# Mutating a minibinder against an ArsR family regulator

The target is a DNA-binding transcriptional regulator of the ArsR family, or possibly one domain of it.

Target sequence: MARAATTTDAFNAIAEPRRREILDLLSGGERAVNDLVSALGLAQPQVSKHLRVLREVGLVDVRDEGRQRLYRMNGGPLKPIHDWVRRYEQLWEERFELLDEVLAEMKEEEDEHDGEPHGGADAAQ

Starting binder, 88 residues: SGYYRILRELLKRFLQRMEARIRRFIREEKAKIDARGLSEEARRAAIRRLRDKLIPRMEDFVRRHAQDPGSPIDIAGAVRRFIEAQLQ

Here is the predicted structure of the unmutated complex.
């Protein structure tokens, strides 16, 4: 019944800061709902609603262990987001190299200006 | 949408990195100006010239390399305001 999460589904699910906090907590290991409630300071119905959204896109799974239910993070649906972010980071790294070149050119231009003779016959325009 | 919120956060991080580089440049150029022993009036004039050269160069850089038309952040405006605050 469940379809694989799309990039749009995962982006929408993690846009909410509280859902990102849940995933951060779960990255350290499985947790019960009450642990998440305590850590987040939210009412249990709010946490359960967030967990349902995360489960629907496959970002969390739940299993029974004895009398408690344990939630865990499933990182698979995050891969497209990770790849998208990584692509932006690579593009921006190239831009920072270009920026460093422009700033170096400006330093050289300022050094030439400071060295120009005041009132000389060849004074810059 | 959540897509644009994430993009906005990424662009803020990259803007902060650009500002760090510009701040270092400004610090170094102001130190050179200060070392010249200028009168206060001449010092202010030198700082104004630095600002007037830096702003259009950074706006041009952003236009060419950093600003998408549909971007959720006005990077050029943010960089201009940052430089104005640093070189007021």
């Amino acid at each position: 019944m469940a379809r694989a999460a799309t990039t749009t589904d995962a982006f929408n699910a993690i846009a909410e800061p509280r859902r990102r906090e849940i995933l951060d907590l779960l990255s350290g290991g499985e947790r019960a709902v009450n642990d998440l409630v305590s850590a987040l300071g939210l009412a249990q119905p709010q946490v359960s609603k967030h967990l349902r959204v995360l489960r629907e896109v496959g970002l969390v799974d739940v299993r029974d262990e004895g009398r408690q239910r344990l939630y865990r993070m499933n990182g698979g649906p995050l891969k497209p987001i990770h790849d998208w972010v990584r692509r932006y980071e690579q593009l921006w790294e190239e831009r920072f190299e270009l920026l460093d070149e422009v700033l170096a050119e400006m330093k050289e231009e300022e050094d030439e200006h400071d060295g120009e003779p005041h009132g000389g016959a060849d004074a810059a325009q | 949408s959540g897509y644009y919120r994430i993009l906005r956060e990424l662009l803020k991080r990259f803007l902060q990195r650009m500002e760090a580089r510009i701040r270092r440049f400004i610090r170094e150029e102001k130190a050179k100006i200060d070392a010249r022993g200028l009168s206060e009036e001449a010092r202010r004039a030198a700082i104004r010239r630095l600002r007037d050269k830096l702003i259009p160069r950074m706006e041009d850089f952003v236009r060419r390399h950093a600003q998408d038309p549909g971007s959720p952040i006005d990077i050029a405006g943010a960089v201009r305001r940052f430089i104005e605050a640093q070189l007021q």

The site on the target is helical. It runs from a hydrophobic patch around Phe11, Trp84 and Tyr88, past Trp92, Phe96, Leu99 and Met106, to an acidic stretch ending at Asp114. The binder meets it with its first two helices. All structures and binding effects described here are computed, not measured. Each round mutates the baseline, the best design so far.

## Round 1: Arg13Lys and Arg36Lys

Predicted binding is essentially unchanged, and the starting design remains the baseline. In the binder's first helix, Lys13 gives up the arginine's salt bridge to target Glu89, while Lys36 preserves the one to target Asp114. The Glu89 pairing therefore seems dispensable.

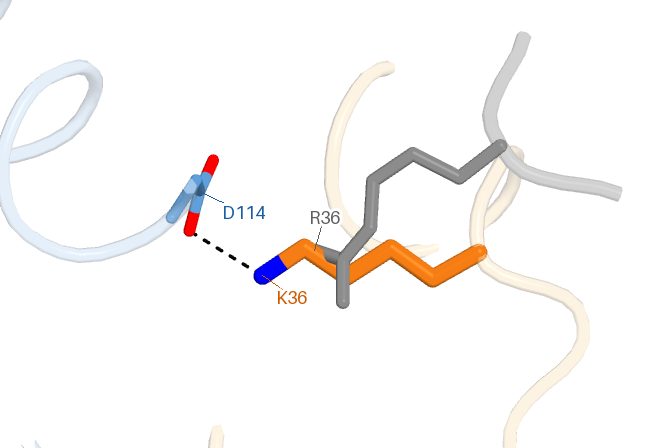
Arg36Lys beside target Asp114, with the old side chain in gray, the new one in orange and the target in blue. These views use one predicted model apiece and draw its polar contacts as dashes; the text follows the consensus of the predictions, so the two can differ.

## Round 2: Leu11Ile and Arg49His

The predicted effect is neutral, so neither mutation is kept. Binder Ile11 rests against target Trp92, which the leucine only grazes. In the second helix, His49 stays at the fringe of the interface near target His113, much like the arginine. The closer contact with Trp92 brings no evident gain.

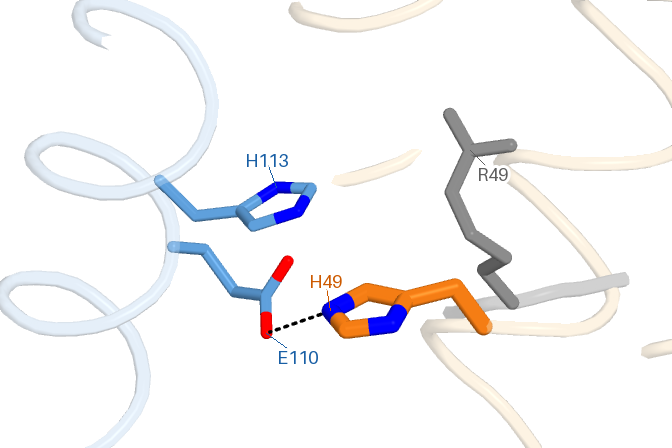
Arg49His with target Glu110 and His113.

## Round 3: Ile6Val and Arg21Ala

This pair comes out behind in the prediction. Binder Ile6 touches target Phe11, Ile14 and Trp84, but the shorter valine reaches only Trp84. Binder Arg21 lays its chain across target Phe96 and Leu99 and pairs with Asp100, and alanine can do little of either job. Both truncations could contribute.

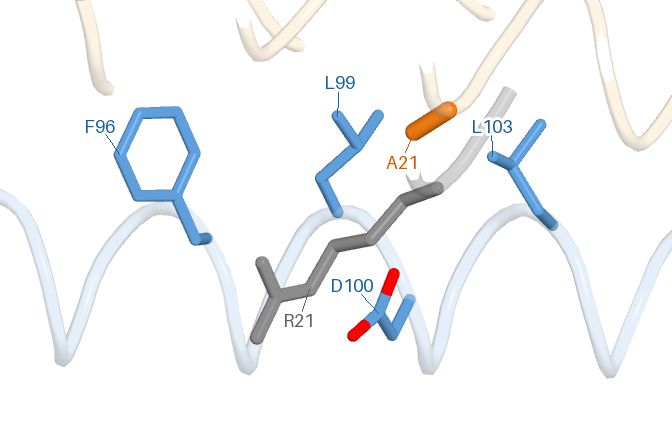
Arg21Ala with target Phe96, Leu99, Asp100 and Leu103.

## Round 4: Arg57Trp and His65Asp

Predicted affinity is far lower, and the complex cannot be placed with confidence. In the baseline, binder Arg57 bridges to target Glu105 and Glu109 and leans on Met106, while binder His65 touches target Leu98 and hydrogen-bonds to Arg95 through a backbone group. Tryptophan cannot form those salt bridges, and aspartate offers little to a leucine, but without a reliable structure either explanation is tentative.

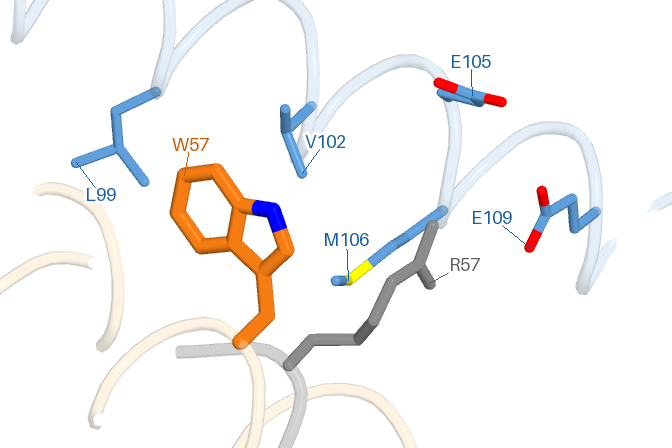
Arg57Trp with target Glu105, Met106 and Glu109.

## Round 5: Leu10Ala and Arg21Ile

Predicted binding is reduced. Binder Ala10 loses the leucine's hold on target Trp84 and Val85. Binder Ile21 still covers target Phe96 and Leu99 but has no charge for Asp100. The binder also shifts, drawing its Ile6 away from target Phe11 and Ile14, so the cost may extend beyond the mutated positions.

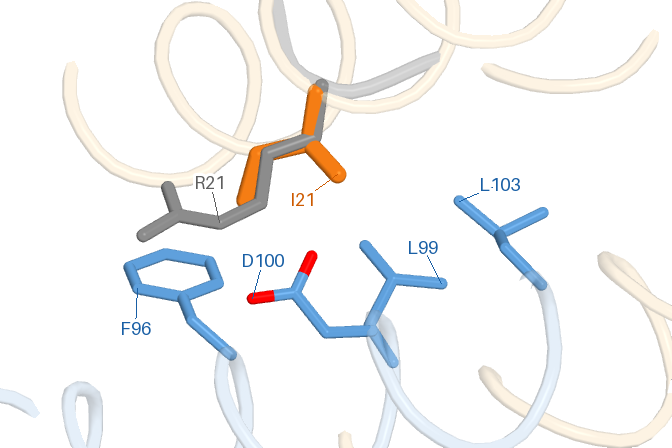
Arg21Ile with target Phe96, Leu99 and Asp100, the old binder overlaid on the new pose.

## Round 6: Lys53Arg and Met58Glu

The predicted effect is negative. Binder Arg53 retains the lysine's salt bridge to target Glu110. Binder Met58 nestles against target Leu99 and Leu103, whereas glutamate hardly reaches them. Putting a charge on this hydrophobic surface is the likelier cause.

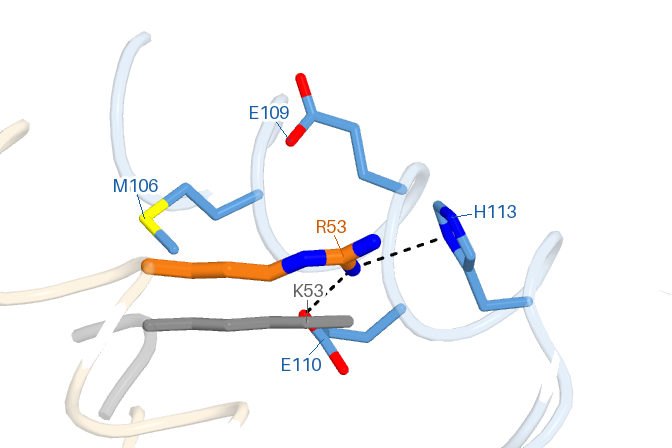
Lys53Arg with target Glu109 and Glu110.

## Round 7: Arg21Leu and Phe61Trp

The design falls far behind in the prediction. Binder Leu21 keeps contact with target Phe96 and Leu99 but forfeits the Asp100 salt bridge. Binder Phe61 sits on target Leu98 and Leu99, and the larger tryptophan trades Leu98 for Arg95. A poorer ring fit may compound the missing charge.

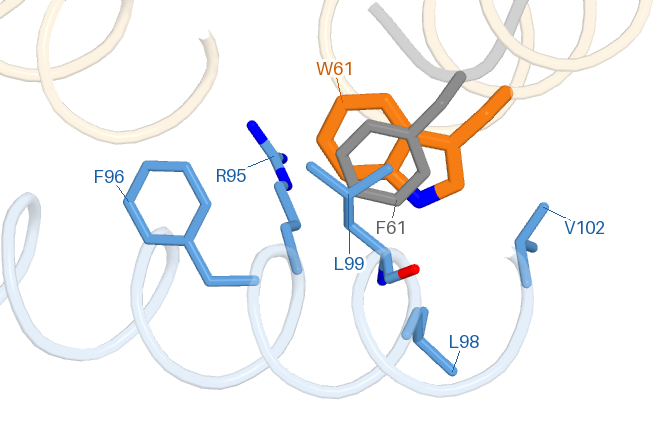
Phe61Trp with target Arg95, Leu98 and Leu99.

## Round 8: Gly2Ser and Phe61Leu

Predicted affinity drops sharply. Binder Ser2 adds a hydrogen bond to target Asn12, which the glycine only brushes. Binder Leu61 keeps target Leu99 but exchanges Leu98 for Val102. Leu98 is lost with both a larger and a smaller side chain, suggesting that phenylalanine's shape matters, though neither substitution is tested alone.

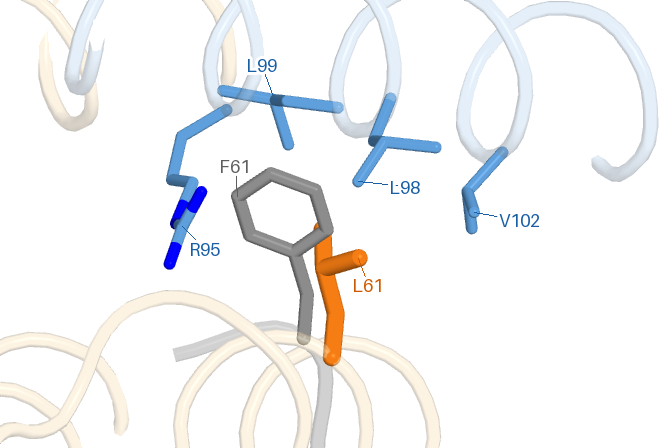
Phe61Leu with target Leu98, Leu99 and Val102.

## Round 9: Ile6Phe and Leu50Arg

These mutations lower predicted affinity. Binder Arg50 gains salt bridges to target Glu110 and Asp114, where leucine simply lies against Glu110. Binder Phe6, however, keeps only target Phe11, losing Ile14 and Trp84. The new charge pairs, probably exposed to water, may not repay the lost hydrophobic fit.

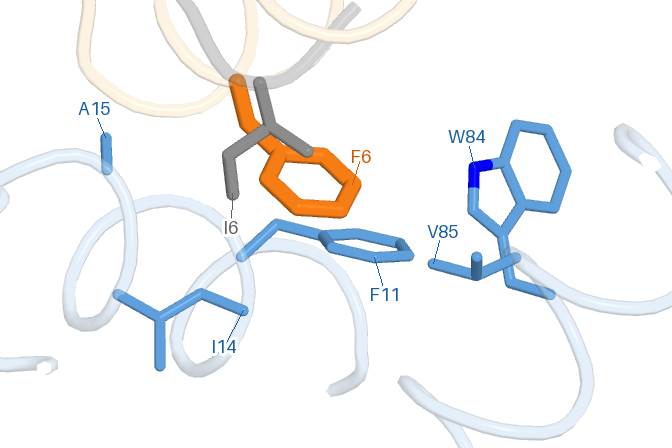
Ile6Phe with target Phe11, Ile14 and Trp84.

## Round 10: Leu11Glu and Phe14Ile

Predicted binding holds about level, and the baseline stays. Binder position 11 remains marginal, with glutamate skimming target Tyr88 instead of Trp92. Binder Ile14 meets target Trp92 and Phe96 as the phenylalanine does, so an aromatic ring appears unnecessary here.

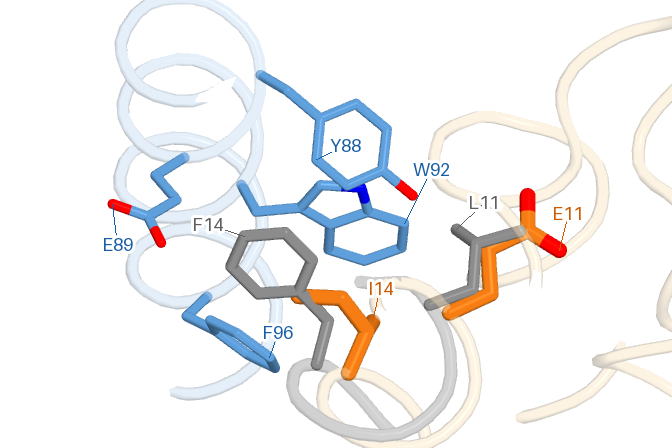
Phe14Ile and Leu11Glu with target Tyr88, Trp92 and Phe96.

## Round 11: Tyr3His and Ala66Gly

The prediction puts this pair about even with the baseline, and it is not retained. Binder His3 keeps the tyrosine's contact with target Phe11 and swaps Trp84 for Thr8. Binder Gly66 just approaches target Arg95, where alanine has no lasting contact. The link from binder position 3 to Trp84 looks expendable.

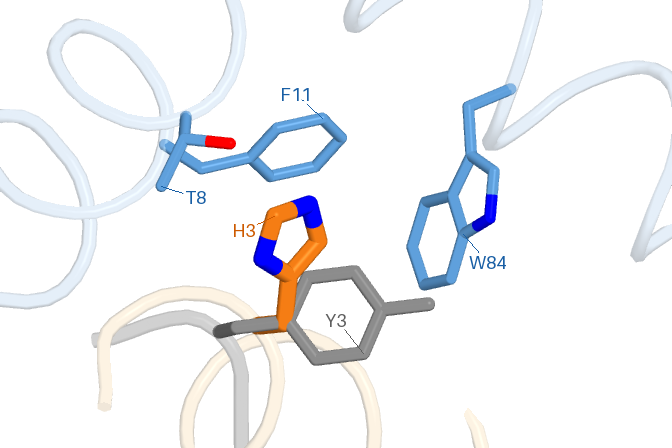
Tyr3His with target Thr8, Phe11 and Trp84.

## Round 12: Tyr3Glu and Lys32Glu

The predicted effect is negligible, leaving the baseline in place. Binder Glu3 still touches target Phe11, though not Trp84. Reversing the charge at binder position 32 replaces a salt bridge to target Asp111 with one to Lys107, which binder Glu29 also joins. These gains may offset the like charge now close to Asp111.

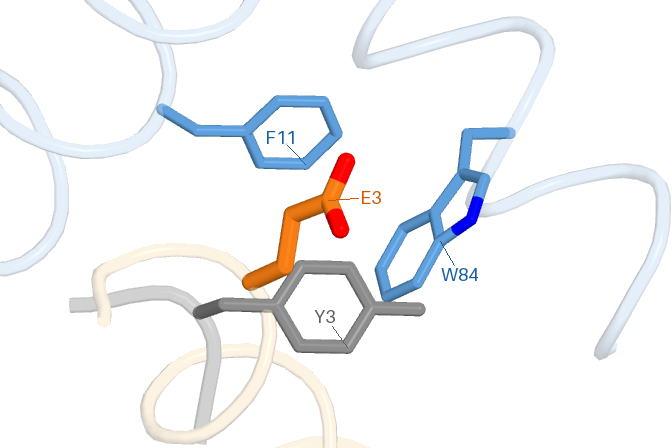
Tyr3Glu with target Phe11 and Trp84.

## Round 13: Tyr3Arg and Phe14Thr

This pair comes out ahead in the prediction and becomes the baseline. Binder Arg3 covers target Phe11 and Trp84, as tyrosine does. Binder Thr14 stays against target Trp92 and Phe96 and adds a hydrogen bond to Tyr88, which binder Leu10 now also engages through side-chain contact and a backbone hydrogen bond.

Threonine offers both a methyl group for the rings and a hydroxyl for hydrogen bonding. That could explain the gain, although Arg3 may share the credit.

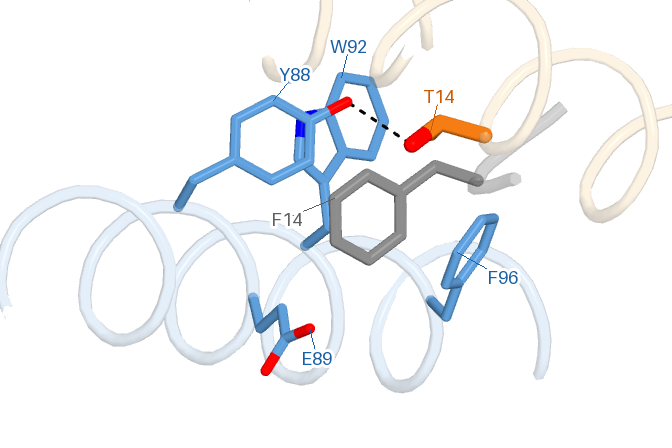
Phe14Thr with target Tyr88, Trp92 and Phe96.

## Round 14: Arg17Tyr and Met58Phe

Against the new baseline, predicted affinity is lower. Binder Tyr17 keeps target Phe96 but loses the arginine's salt bridge to Glu93. Binder Phe58 holds target Leu99 and lets go of Leu103. A rigid ring may follow this surface less well than flexible methionine.

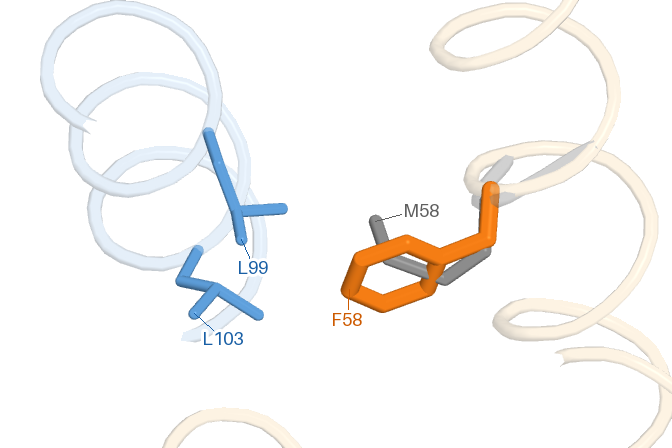
Met58Phe with target Leu99 and Leu103, the old binder overlaid on the new pose.

## Round 15: Arg17Ile and Phe61Val

Binding is reduced in the prediction. Binder Ile17 likewise keeps target Phe96 without the Glu93 bridge. Binder Val61 retains target Leu98 and Leu99 and adds Val102, yet nearby contacts disappear: binder His65 leaves Leu98, Ala66 leaves Trp92, and Asp68 leaves Arg95. Touching the leucines is apparently not enough, and Phe61 may also set how the end of the second helix sits.

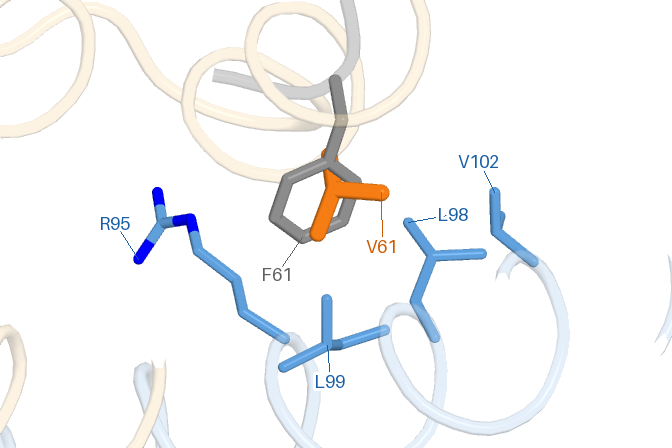
Phe61Val with target Leu98, Leu99 and Val102.

## Round 16: Arg5Ile and Leu7Pro

The design comes out behind in the prediction. Binder Ile5 loses the arginine's contact with target Ala15, and Pro7 only skims target Trp84, where leucine lies against both Trp84 and Tyr88. Binder Gly2 and Arg3 also lose contacts. Proline lacks the backbone NH a helix needs and may unsettle this whole end.

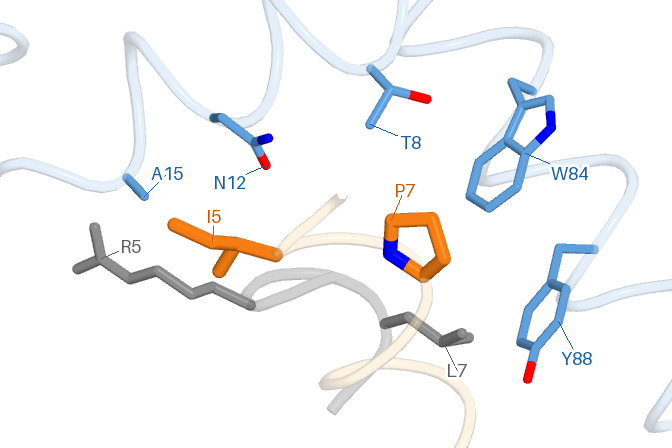
Leu7Pro and Arg5Ile with target Ala15, Trp84 and Tyr88.

## Round 17: Arg5Lys and Arg17Leu

Predicted affinity is about the same, so the baseline stands. Binder Lys5 preserves the contact with target Ala15. Binder Leu17 rests on target Phe96 without bridging to Glu93. Losing that bridge is thus unlikely to explain rounds 14 and 15, which points toward binder positions 58 and 61, although tyrosine and isoleucine could carry their own costs at 17.

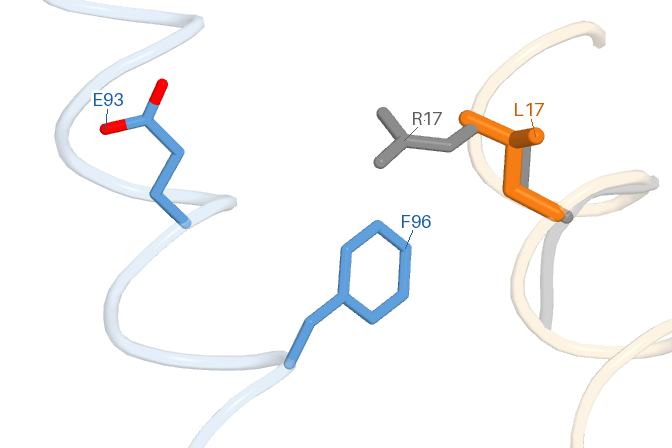
Arg17Leu with target Glu93 and Phe96.

## Round 18: Thr14Pro and Arg17Tyr

The predicted effect is strongly negative. Binder Pro14 keeps target Trp92 but loses Phe96 and the hydrogen bond to Tyr88, while Tyr17 again touches Phe96 without the Glu93 bridge. Binder Arg3 and Arg5 lose their contacts too, consistent with a mid-helix proline distorting the binding face.

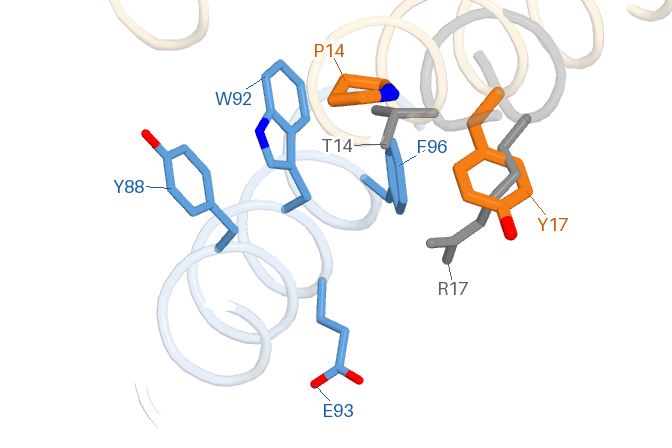
Thr14Pro and Arg17Tyr with target Tyr88, Trp92, Glu93 and Phe96.

## Round 19: Leu54Met and Pro56Ala

Predicted binding is improved, and both mutations are carried forward. Binder Met54 lies against target Met106, as leucine does, and position 56 has no lasting target contact before or after. Elsewhere, binder Met18 regains target Leu99 as Arg21 leaves it, and binder Lys53 adds a salt bridge to target Glu109. The mutated residues' own contacts do not explain the gain. Removing a proline may regularize the second helix, but the two effects cannot be separated.

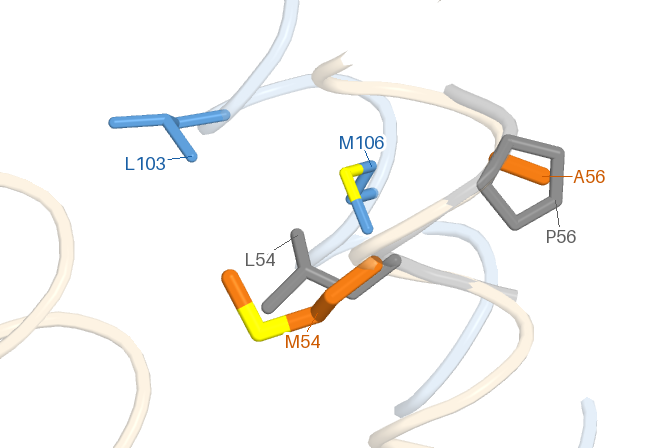
Leu54Met and Pro56Ala with target Leu103 and Met106.

## The final design

The best design carries Tyr3Arg, Phe14Thr, Leu54Met and Pro56Ala. It comes out far ahead of the start in the prediction, with a confidently modelled interface.

Final sequence: SGRYRILRELLKRTLQRMEARIRRFIREEKAKIDARGLSEEARRAAIRRLRDKMIARMEDFVRRHAQDPGSPIDIAGAVRRFIEAQLQ

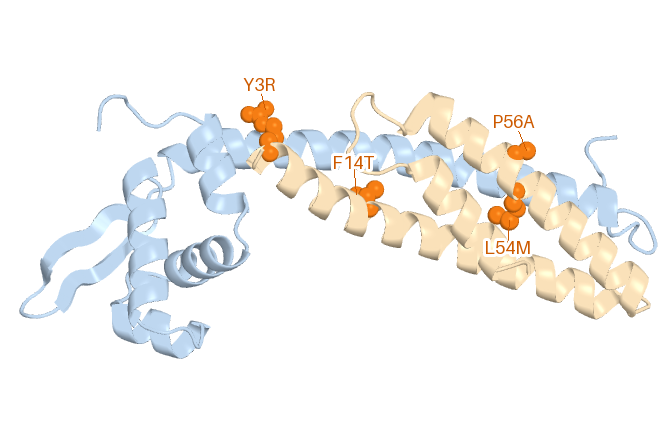
The whole final complex, with the target in pale blue, the binder in pale orange and side chains that differ from the start as orange spheres.

## What this target wants from a binder

The predictions favor two unbroken helices with closely fitted hydrophobic side chains, though the paired mutations make each position's role an inference. In the binder's first helix, that means isoleucine at 6 and leucines at 7 and 10 against the target patch of Phe11, Ile14, Trp84 and Tyr88. Threonine at 14 suits target Trp92 and Phe96 while hydrogen-bonding to Tyr88. Binder Met18 and Phe25 extend the contact along target Leu99 to Met106, but are never varied. In the second helix, the favored residues are methionine at 54 against target Met106, methionine at 58 against Leu99 and Leu103, and phenylalanine at 61 over Leu98 and Leu99.

Among polar residues, the predictions favor keeping binder Arg21 opposite target Asp100, Arg57 opposite Glu105 and Glu109, and His65 beside Arg95 and Leu98. Salt bridges from binder positions 13, 17 and 32 appear negotiable, and positions 3 and 11 accept varied side chains.

The changes to avoid, as modelled, are prolines within the contacting helices, resizing binder Ile6 or Phe61, trimming Leu10, placing a charge or a ring at 58, and giving up hydrophobic fit for extra salt bridges at the edge.